Engineer: The target is a DUF3783 domain-containing protein from Eubacteriales: METVLLYQIKGTKTAVLLKPVLLKLGIRVRIVEPEQYLQSIGFLAGNKAFAESPEAYDGAGFDEPMMVMAGFSERKLDLFLTEMRRKKVPPIALKAIVTTQNQAWNSLQLYRELKEEHEKMKSYRK

The starting minibinder is: MSEEILRRFREAYRETRRRRNLLGFIEAYDETEEELEEAGDPEALREVKSLFRSILREFEERERQ

Here is the predicted structure of the unmutated complex.
């Protein structure tokens, strides 16, 4: 079952526009609150091989939205991204898929690594 | 116009493979598709989708090794 983890999206235009897209495509959604940031990505995505951590994060939420996609085929991922554009959902800059490597990470580690990679992907050779 | 869009995406593709790090590549892919849709270049879009499929398959195979 395709699952999308959404961070720092509550009360935004993005949240309003994204909900119908997720429903149309049958994609399960989890809103990840800061107290859950120490959970593994695998646990948050519903992978039962990953146990719930007893520890809660008590720090600030991330300073921008993030979207993490789990269990998507290439075809379904492309359909989802295309439908978001068709429905004019504001872009979420920080987006990633769950991999074998990162599903053991918690959200703090994923966010940090993804922001680093975001900056690298924006740099250009001219 | 599509040539520069493709050049940037191919660079991101090569670097992702070289660094063996798929993180961040989904954003590059999504942005590239958007730009090519606006440019109205279906052949370029087809190439980008093919490269995306290829890199995902490559990473899946490597994880099984």
């Amino acid at each position: 079952m395709e699952t999308v983890l959404l961070y720092q999206i509550k009360g935004t235009k993005t949240a309003v526009l994204l909900k119908p897209v997720l429903l149309k495509l049958g994609i399960r959604v989890r809103i990840v609150e800061p107290e859950q940031y120490l959970q593994s990505i695998g646990f948050l995505a519903g992978n039962k091989a990953f146990a719930e951590s007893p520890e809660a994060y008590d720090g600030a939420g991330f300073d921008e939205p993030m979207m993490v996609m789990a269990g998507f085929s290439e075809r379904k991922l492309d359909l989802f991204l295309t439908e978001m554009r068709r429905k004019k959902v504001p872009p979420i800059a920080l987006k990633a898929i769950v991999t074998t490597q990162n599903q053991a990470w918690n959200s703090l580690q994923l966010y940090r690594e993804l922001k680093e990679e975001h900056e690298k992907m924006k740099s250009y050779r001219k | 116009m599509s040539e520069e869009i493709l050049r940037r995406f191919r660079e991101a593709y090569r670097e992702t493979r070289r660094r063996r790090n798929l993180l961040g590549f989904i954003e590059a892919y999504d942005e590239t598709e958007e730009e090519l849709e606006e440019a109205g270049d279906p052949e370029a879009l087809r190439e980008v989708k093919s490269l995306f499929r290829s890199i995902l398959r490559e990473f899946e195979e490597r994880e099984r090794q």

Analyst: Every structure and change in binding here is predicted, not measured.

Engineer: Would swapping the starting design for Glu33→Trp + Glu63→Asn improve our hit? Binder Glu33 forms a salt bridge with target Arg85 but lies near Asp78, while our Glu63 hydrogen-bonds to target Thr100.

Analyst: No, a large predicted setback, so the start remains our reference. Trp33 rests against target Arg85, which loses its salt bridges to binder positions 33 and 37, and Asn63 only grazes Thr100. Losing these polar contacts probably hurts, though either mutation could be responsible.

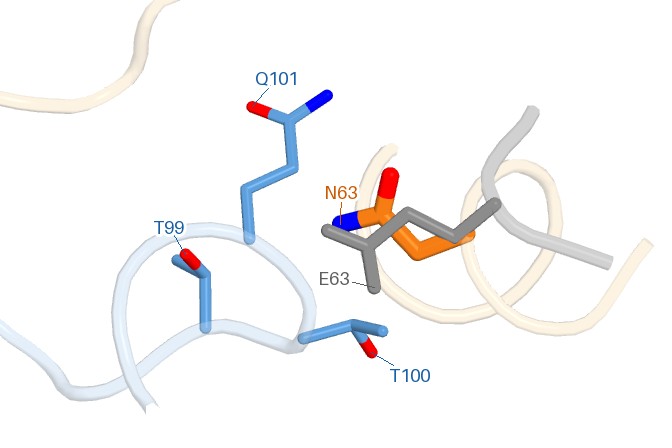
Glu63→Asn, with the old side chain gray, the new one orange, and target Thr99, Thr100 and Gln101 blue. Here and below, any dashes link polar atoms that lie close in one sampled model; a bond that most other predictions lack is treated as absent in the text.

Engineer: Does Leu56→Ala improve affinity? This leucine in the binder's third helix lies against target Glu74.

Analyst: No, predicted affinity drops. Alanine hardly reaches Glu74, and binder Glu60 now sits near that like charge. Leucine probably helps by covering the hydrocarbon part of the target's glutamate.

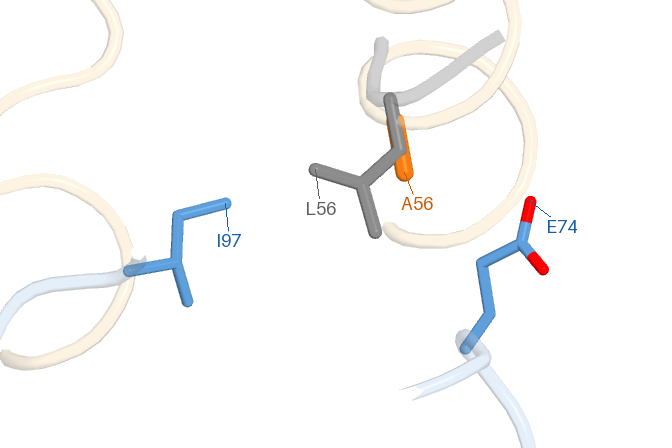
Leu56→Ala beside target Glu74 and Ile97.

Engineer: Does Glu27→Ser sacrifice binding strength? From our second helix, the glutamate touches target Ala93 and hydrogen-bonds to His118.

Analyst: No, predicted strength improves, and this mutant becomes the reference. Ser27 hydrogen-bonds to the target backbone at Ala93 and Lys95. A short polar side chain seems to fit this stretch of main chain better than a long one.

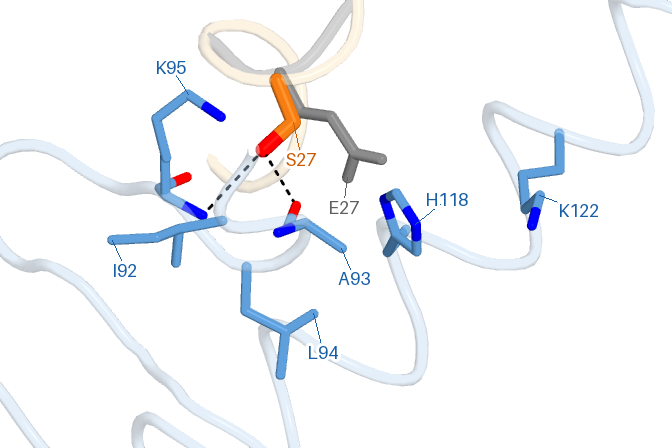
Glu27→Ser with target Ala93, Lys95 and His118.

Engineer: Is binding impaired by Leu23→Lys + Lys49→Ser? Leu23, in a binder loop, nestles among target Trp105, Glu113, Leu114 and Glu117. Lys49, in our third helix, pairs with target Asp78.

Analyst: Yes, predicted binding is severely impaired. The mutant cannot be placed reliably on the target, so its contacts are unknown. Putting a charge in a partly hydrophobic pocket and removing a salt bridge are both plausible causes.

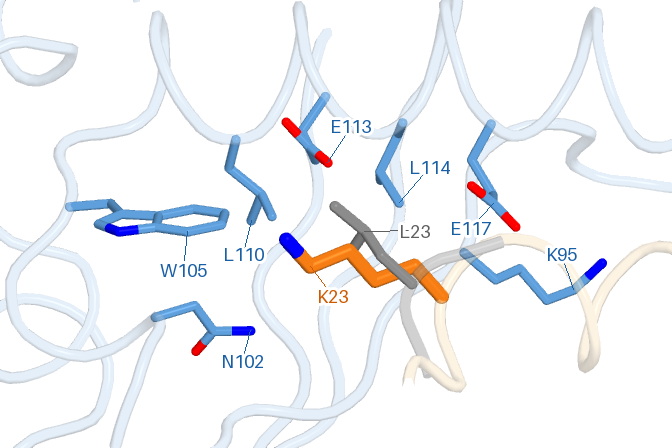
Leu23→Lys with target Trp105, Glu113, Leu114 and Glu117.

Engineer: What does Ala12→Gly + Thr16→Ile do to the strength of the complex? Both sit in our first helix and brush target Met121, with Ala12 also near Tyr124.

Analyst: It is predicted to weaken it. Gly12 stays peripheral and Ile16 settles against Met121, but binder Leu22 leaves target Ile97. Glycine's flexibility may destabilize the helix, although the two effects aren't separated.

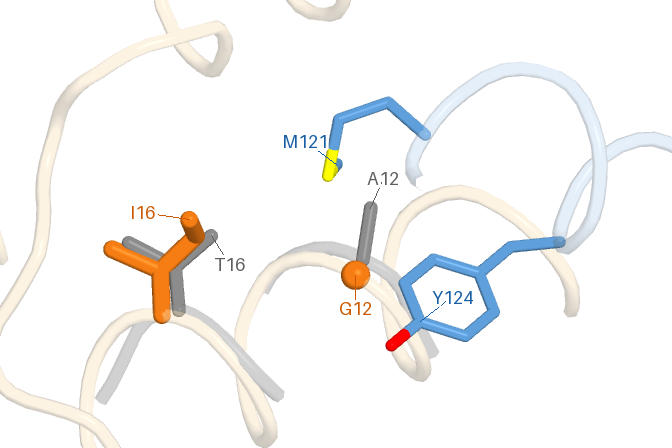
Ala12→Gly + Thr16→Ile near target Met121 and Tyr124.

Engineer: Take Glu11→Ile + Ile26→Met. Binder Glu11 touches target Tyr124, and Ile26, in our second helix, lies along the target strand from Lys95 to Ile97. What is the predicted consequence for binding?

Analyst: Decline. Ile11 still touches Tyr124, while Met26 gives up target Ala96 and reaches Met69, Leu77 and Leu81. Wider contact need not mean a better fit: branched isoleucine may suit the strand better than flexible methionine, though position 11 could also matter.

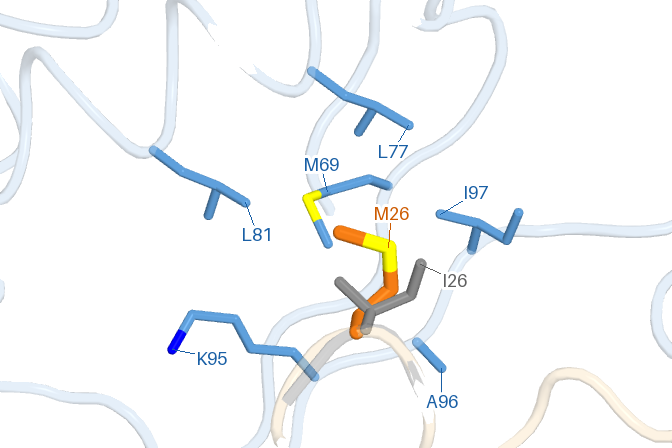
Ile26→Met among target Met69, Leu77, Leu81, Ala96 and Ile97.

Engineer: Would replacing the reference with Thr16→Ile + Arg19→Asp + Tyr29→Val improve our hit? Binder Thr16 skims target Met121, our Arg19 pairs with Glu117, and our Tyr29 hydrogen-bonds to Asp78 while leaning on Leu81.

Analyst: No, a predicted setback. Ile16 again meets Met121, but neither Asp19 nor Val29 keeps a lasting contact. Aspartate has the same charge as target Glu117, and valine lacks tyrosine's reach and hydroxyl, so both may contribute.

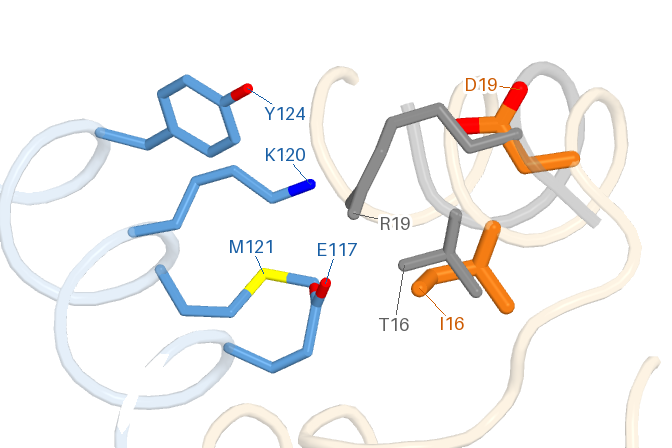
Arg19→Asp + Thr16→Ile with target Glu117, Lys120, Met121 and Tyr124.

Engineer: Tell me whether Arg53→Ile improves affinity. The arginine, in our third helix, rests on target Glu74.

Analyst: No, predicted affinity is steady, and the reference stays. Ile53 rests on Glu74 too, suggesting that this contact doesn't need a positive charge. Binder Glu60 ends up near the same acidic residue.

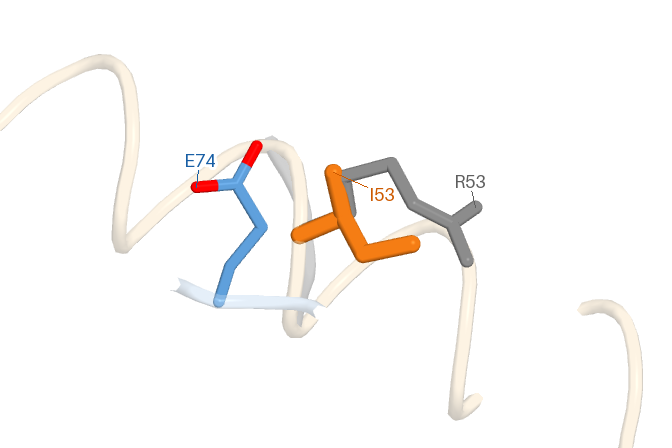
Arg53→Ile next to target Glu74.

Engineer: Does Asp30→Glu + Glu37→Phe + Glu63→Arg sacrifice strength? Binder Asp30 bridges target Arg85 and Lys95 and touches Leu81. Our Glu37 also pairs with Arg85, and our Glu63 hydrogen-bonds to Thr100.

Analyst: Yes, a great deal of predicted strength is sacrificed. Glu30 keeps only Lys95, Phe37 touches Arg85 without pairing its charge, and Arg63 loses the Thr100 hydrogen bonding. Binder Glu34 picks up a salt bridge to Arg85, apparently too little to make up for the disrupted network.

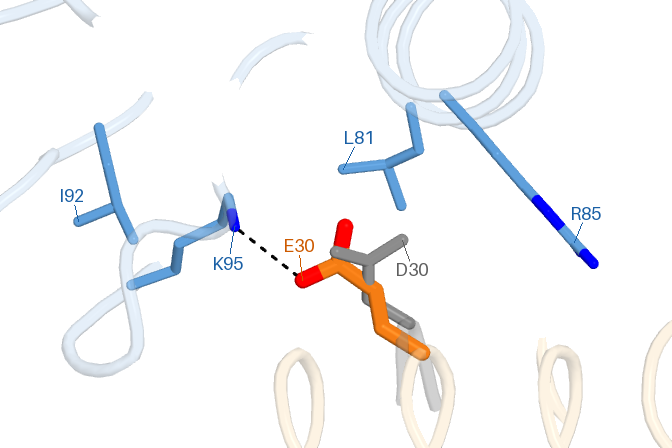
Asp30→Glu with target Leu81, Arg85 and Lys95.

Engineer: Is binding impaired by Arg8→Gln + Leu23→Thr? Arg8, in our first helix, lies against target Tyr124 and Arg125, and Leu23 occupies the pocket by target Trp105 and Leu114.

Analyst: Yes, it is predicted to be impaired. Gln8 keeps both neighbours and hydrogen-bonds to the Tyr124 backbone. Thr23 bonds to target Asn102 and, backbone to backbone, to Ile97. These hydrogen bonds probably cannot replace leucine's hydrophobic packing.

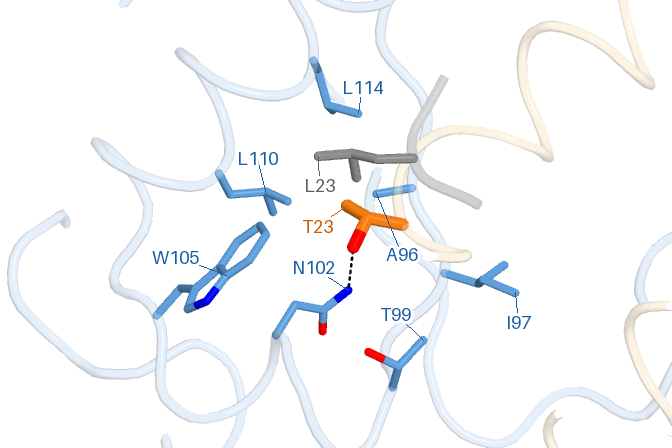
Leu23→Thr among target Ile97, Asn102, Trp105 and Leu114.

Engineer: What does Glu15→Val + Ala28→Trp + Asp30→Glu do to the complex's strength? Binder Glu15 touches target Tyr124, our Ala28 touches Met121, and our Asp30 links Arg85 and Lys95.

Analyst: It weakens it, by prediction. Val15 loses contact, while Trp28 spreads over target Met121, Tyr124 and Arg125. Glu30 again lets go of target Arg85 and Leu81, suggesting that length matters as well as charge, though that mutation never appears alone.

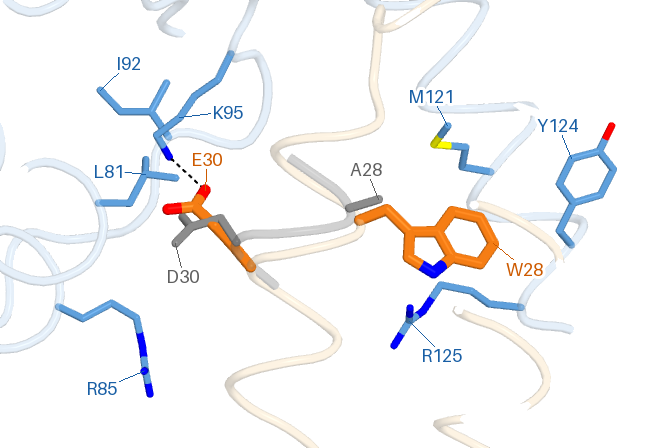
Asp30→Glu + Ala28→Trp with target Arg85, Lys95, Met121, Tyr124 and Arg125.

Engineer: Consider Leu23→Ala + Glu35→Lys. Leu23 fills the target's Trp105 pocket, and Glu35, in our second helix, pairs with target Arg125. Briefly, what is the predicted consequence?

Analyst: Steep decline. Ala23 makes only glancing contacts, and Lys35 puts a positive charge beside Arg125. An underfilled pocket and attraction turned to repulsion probably both contribute.

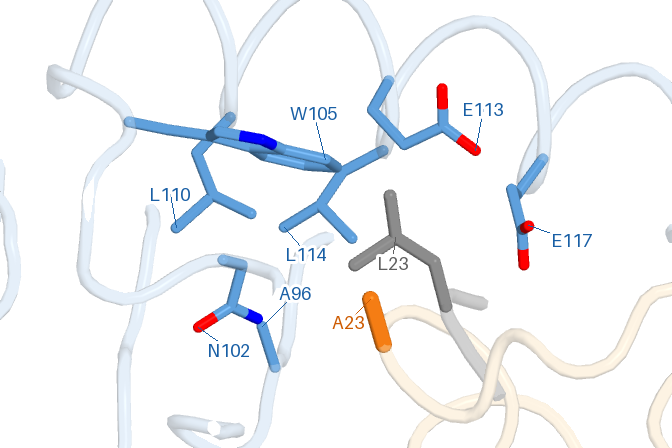
Leu23→Ala with target Trp105, Glu113, Leu114 and Glu117.

Engineer: Would swapping the reference for Leu56→Glu improve our hit? That is the binder leucine covering target Glu74.

Analyst: No, the prediction is a setback. Glu56 scarcely meets Glu74, and binder Leu22 and Ala28 lose their packing on the target. As with alanine, the likely cost is the missing leucine contact, here perhaps compounded by like charges.

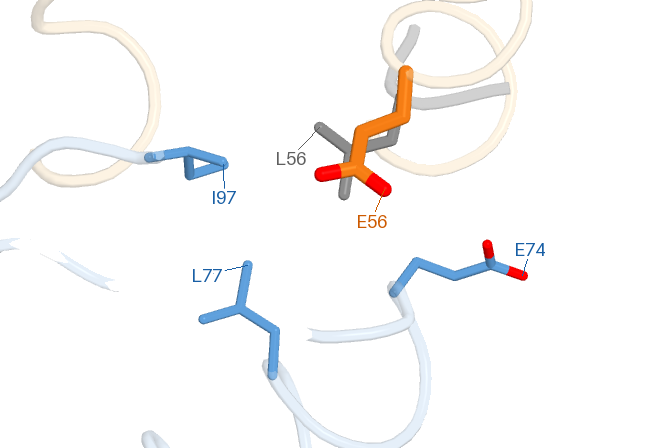
Leu56→Glu near target Glu74, Leu77 and Ile97.

Engineer: Does Glu33→Ala + Lys49→Arg improve affinity? Binder Glu33 pairs with target Arg85 but sits near target Asp78, the salt-bridge partner of our Lys49.

Analyst: Yes, predicted affinity improves, making this the reference. Arg49 keeps the salt bridge and also presses against Asp78. Ala33 hardly contacts Arg85, but binder Glu37 now packs there. Relieved repulsion, arginine's broader contact or both may explain the gain. Evidently a design can do without the Glu33 salt bridge.

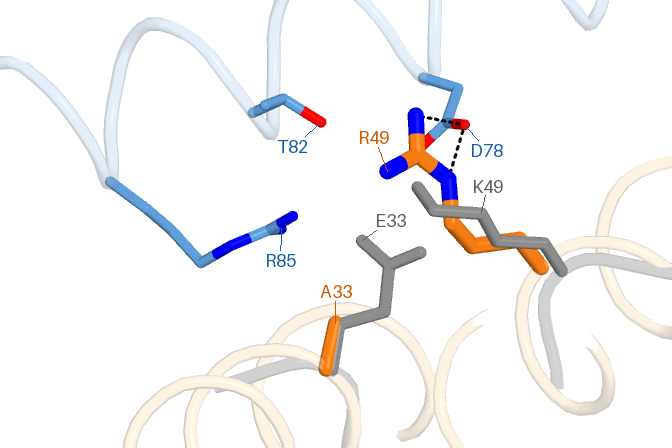
Lys49→Arg + Glu33→Ala with target Asp78, Thr82 and Arg85.

Engineer: Does Asn21→His + Glu34→Pro + Phe52→Leu sacrifice strength? Our loop residue Asn21 hydrogen-bonds to target Glu117, while binder Glu34 and Phe52 touch target Arg85 and Leu77, respectively.

Analyst: Yes, computed strength falls sharply. His21 loses the hydrogen bond and Leu52 has no stable contact. Pro34 still touches Arg85, but proline may distort the second helix, where our Phe25, Ile26 and Ala28 all lose contacts. Any of the three mutations could contribute.

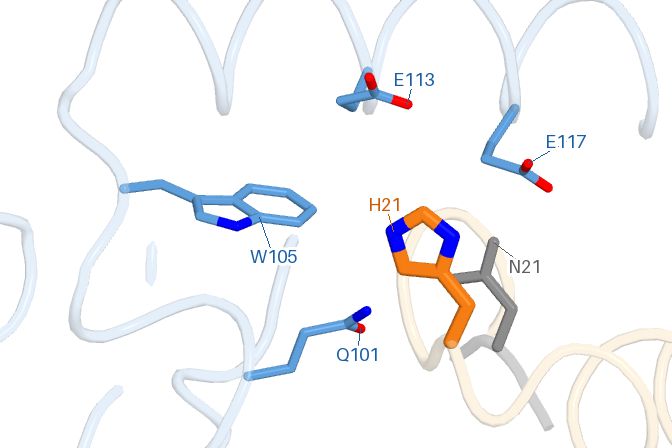
Asn21→His beside target Gln101, Trp105, Glu113 and Glu117.

Engineer: Is binding impaired by Ser27→Asp + Arg53→Ile + Glu60→Arg? Binder Ser27 bonds to the target backbone at Ala93 and Lys95. Our Arg53 touches target Glu74, with our Glu60 close to that like charge.

Analyst: Not at all; predicted binding is enhanced, and this becomes the reference. Asp27 sits against Ala93 and forms a salt bridge with Lys95, Ile53 keeps its contact, and Arg60 pairs with Glu74. Since Arg53→Ile was neutral alone, the new charge pairs are the likelier cause, in unknown shares.

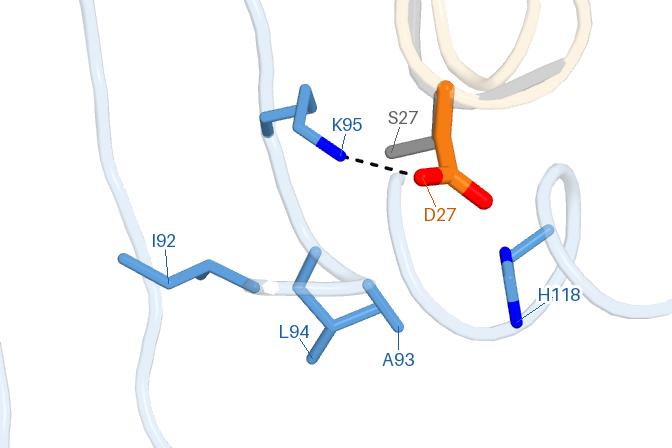
Ser27→Asp with target Ala93, Lys95 and His118.

Engineer: Which design is best overall?

Analyst: That one, which is predicted to bind far better than the start. It carries Glu27→Asp + Glu33→Ala + Lys49→Arg + Arg53→Ile + Glu60→Arg: MSEEILRRFREAYRETRRRRNLLGFIDAYDETAEELEEAGDPEALREVRSLFISILREFRERERQ

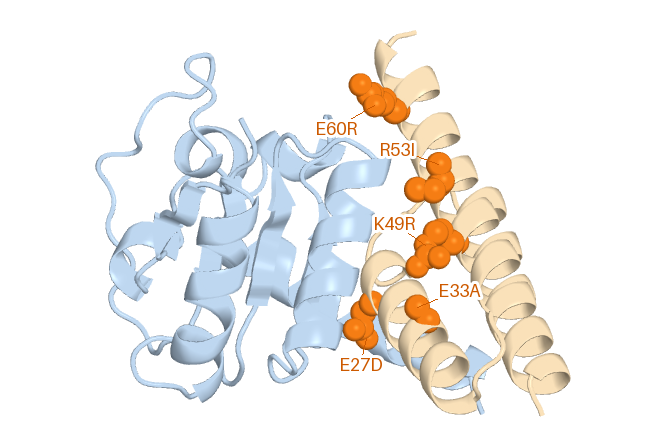
The final complex, with the target pale blue, the binder pale orange and side chains that differ from the start as orange spheres.

Engineer: What does this target want from a binder?

Analyst: The predictions favor well-fitted hydrophobic side chains: binder Leu23 against target Trp105 and Leu114, Ile26 along the target strand, Phe52 on target Leu77, and Leu56 over target Glu74.

Around these, they favor complementary charges. Target Lys95 and Arg85 suit binder Asp27, Asp30 and Glu37, and target Arg125 suits our Glu35. The target's acidic Glu117, Asp78 and Glu74 suit arginines at binder positions 19, 49 and 60, respectively. Our Asn21, Tyr29 and Glu63 supply hydrogen bonds. Position 27 does well with a short polar residue, while 53 accepts arginine or isoleucine.

They argue against shrinking or charging Leu23 and Leu56, lengthening Asp30, bringing like charges together, or putting glycine or proline in the helices. Only positions 27, 53 and 56 are mutated alone, so the other preferences are inferred from combined mutations and modelled contacts.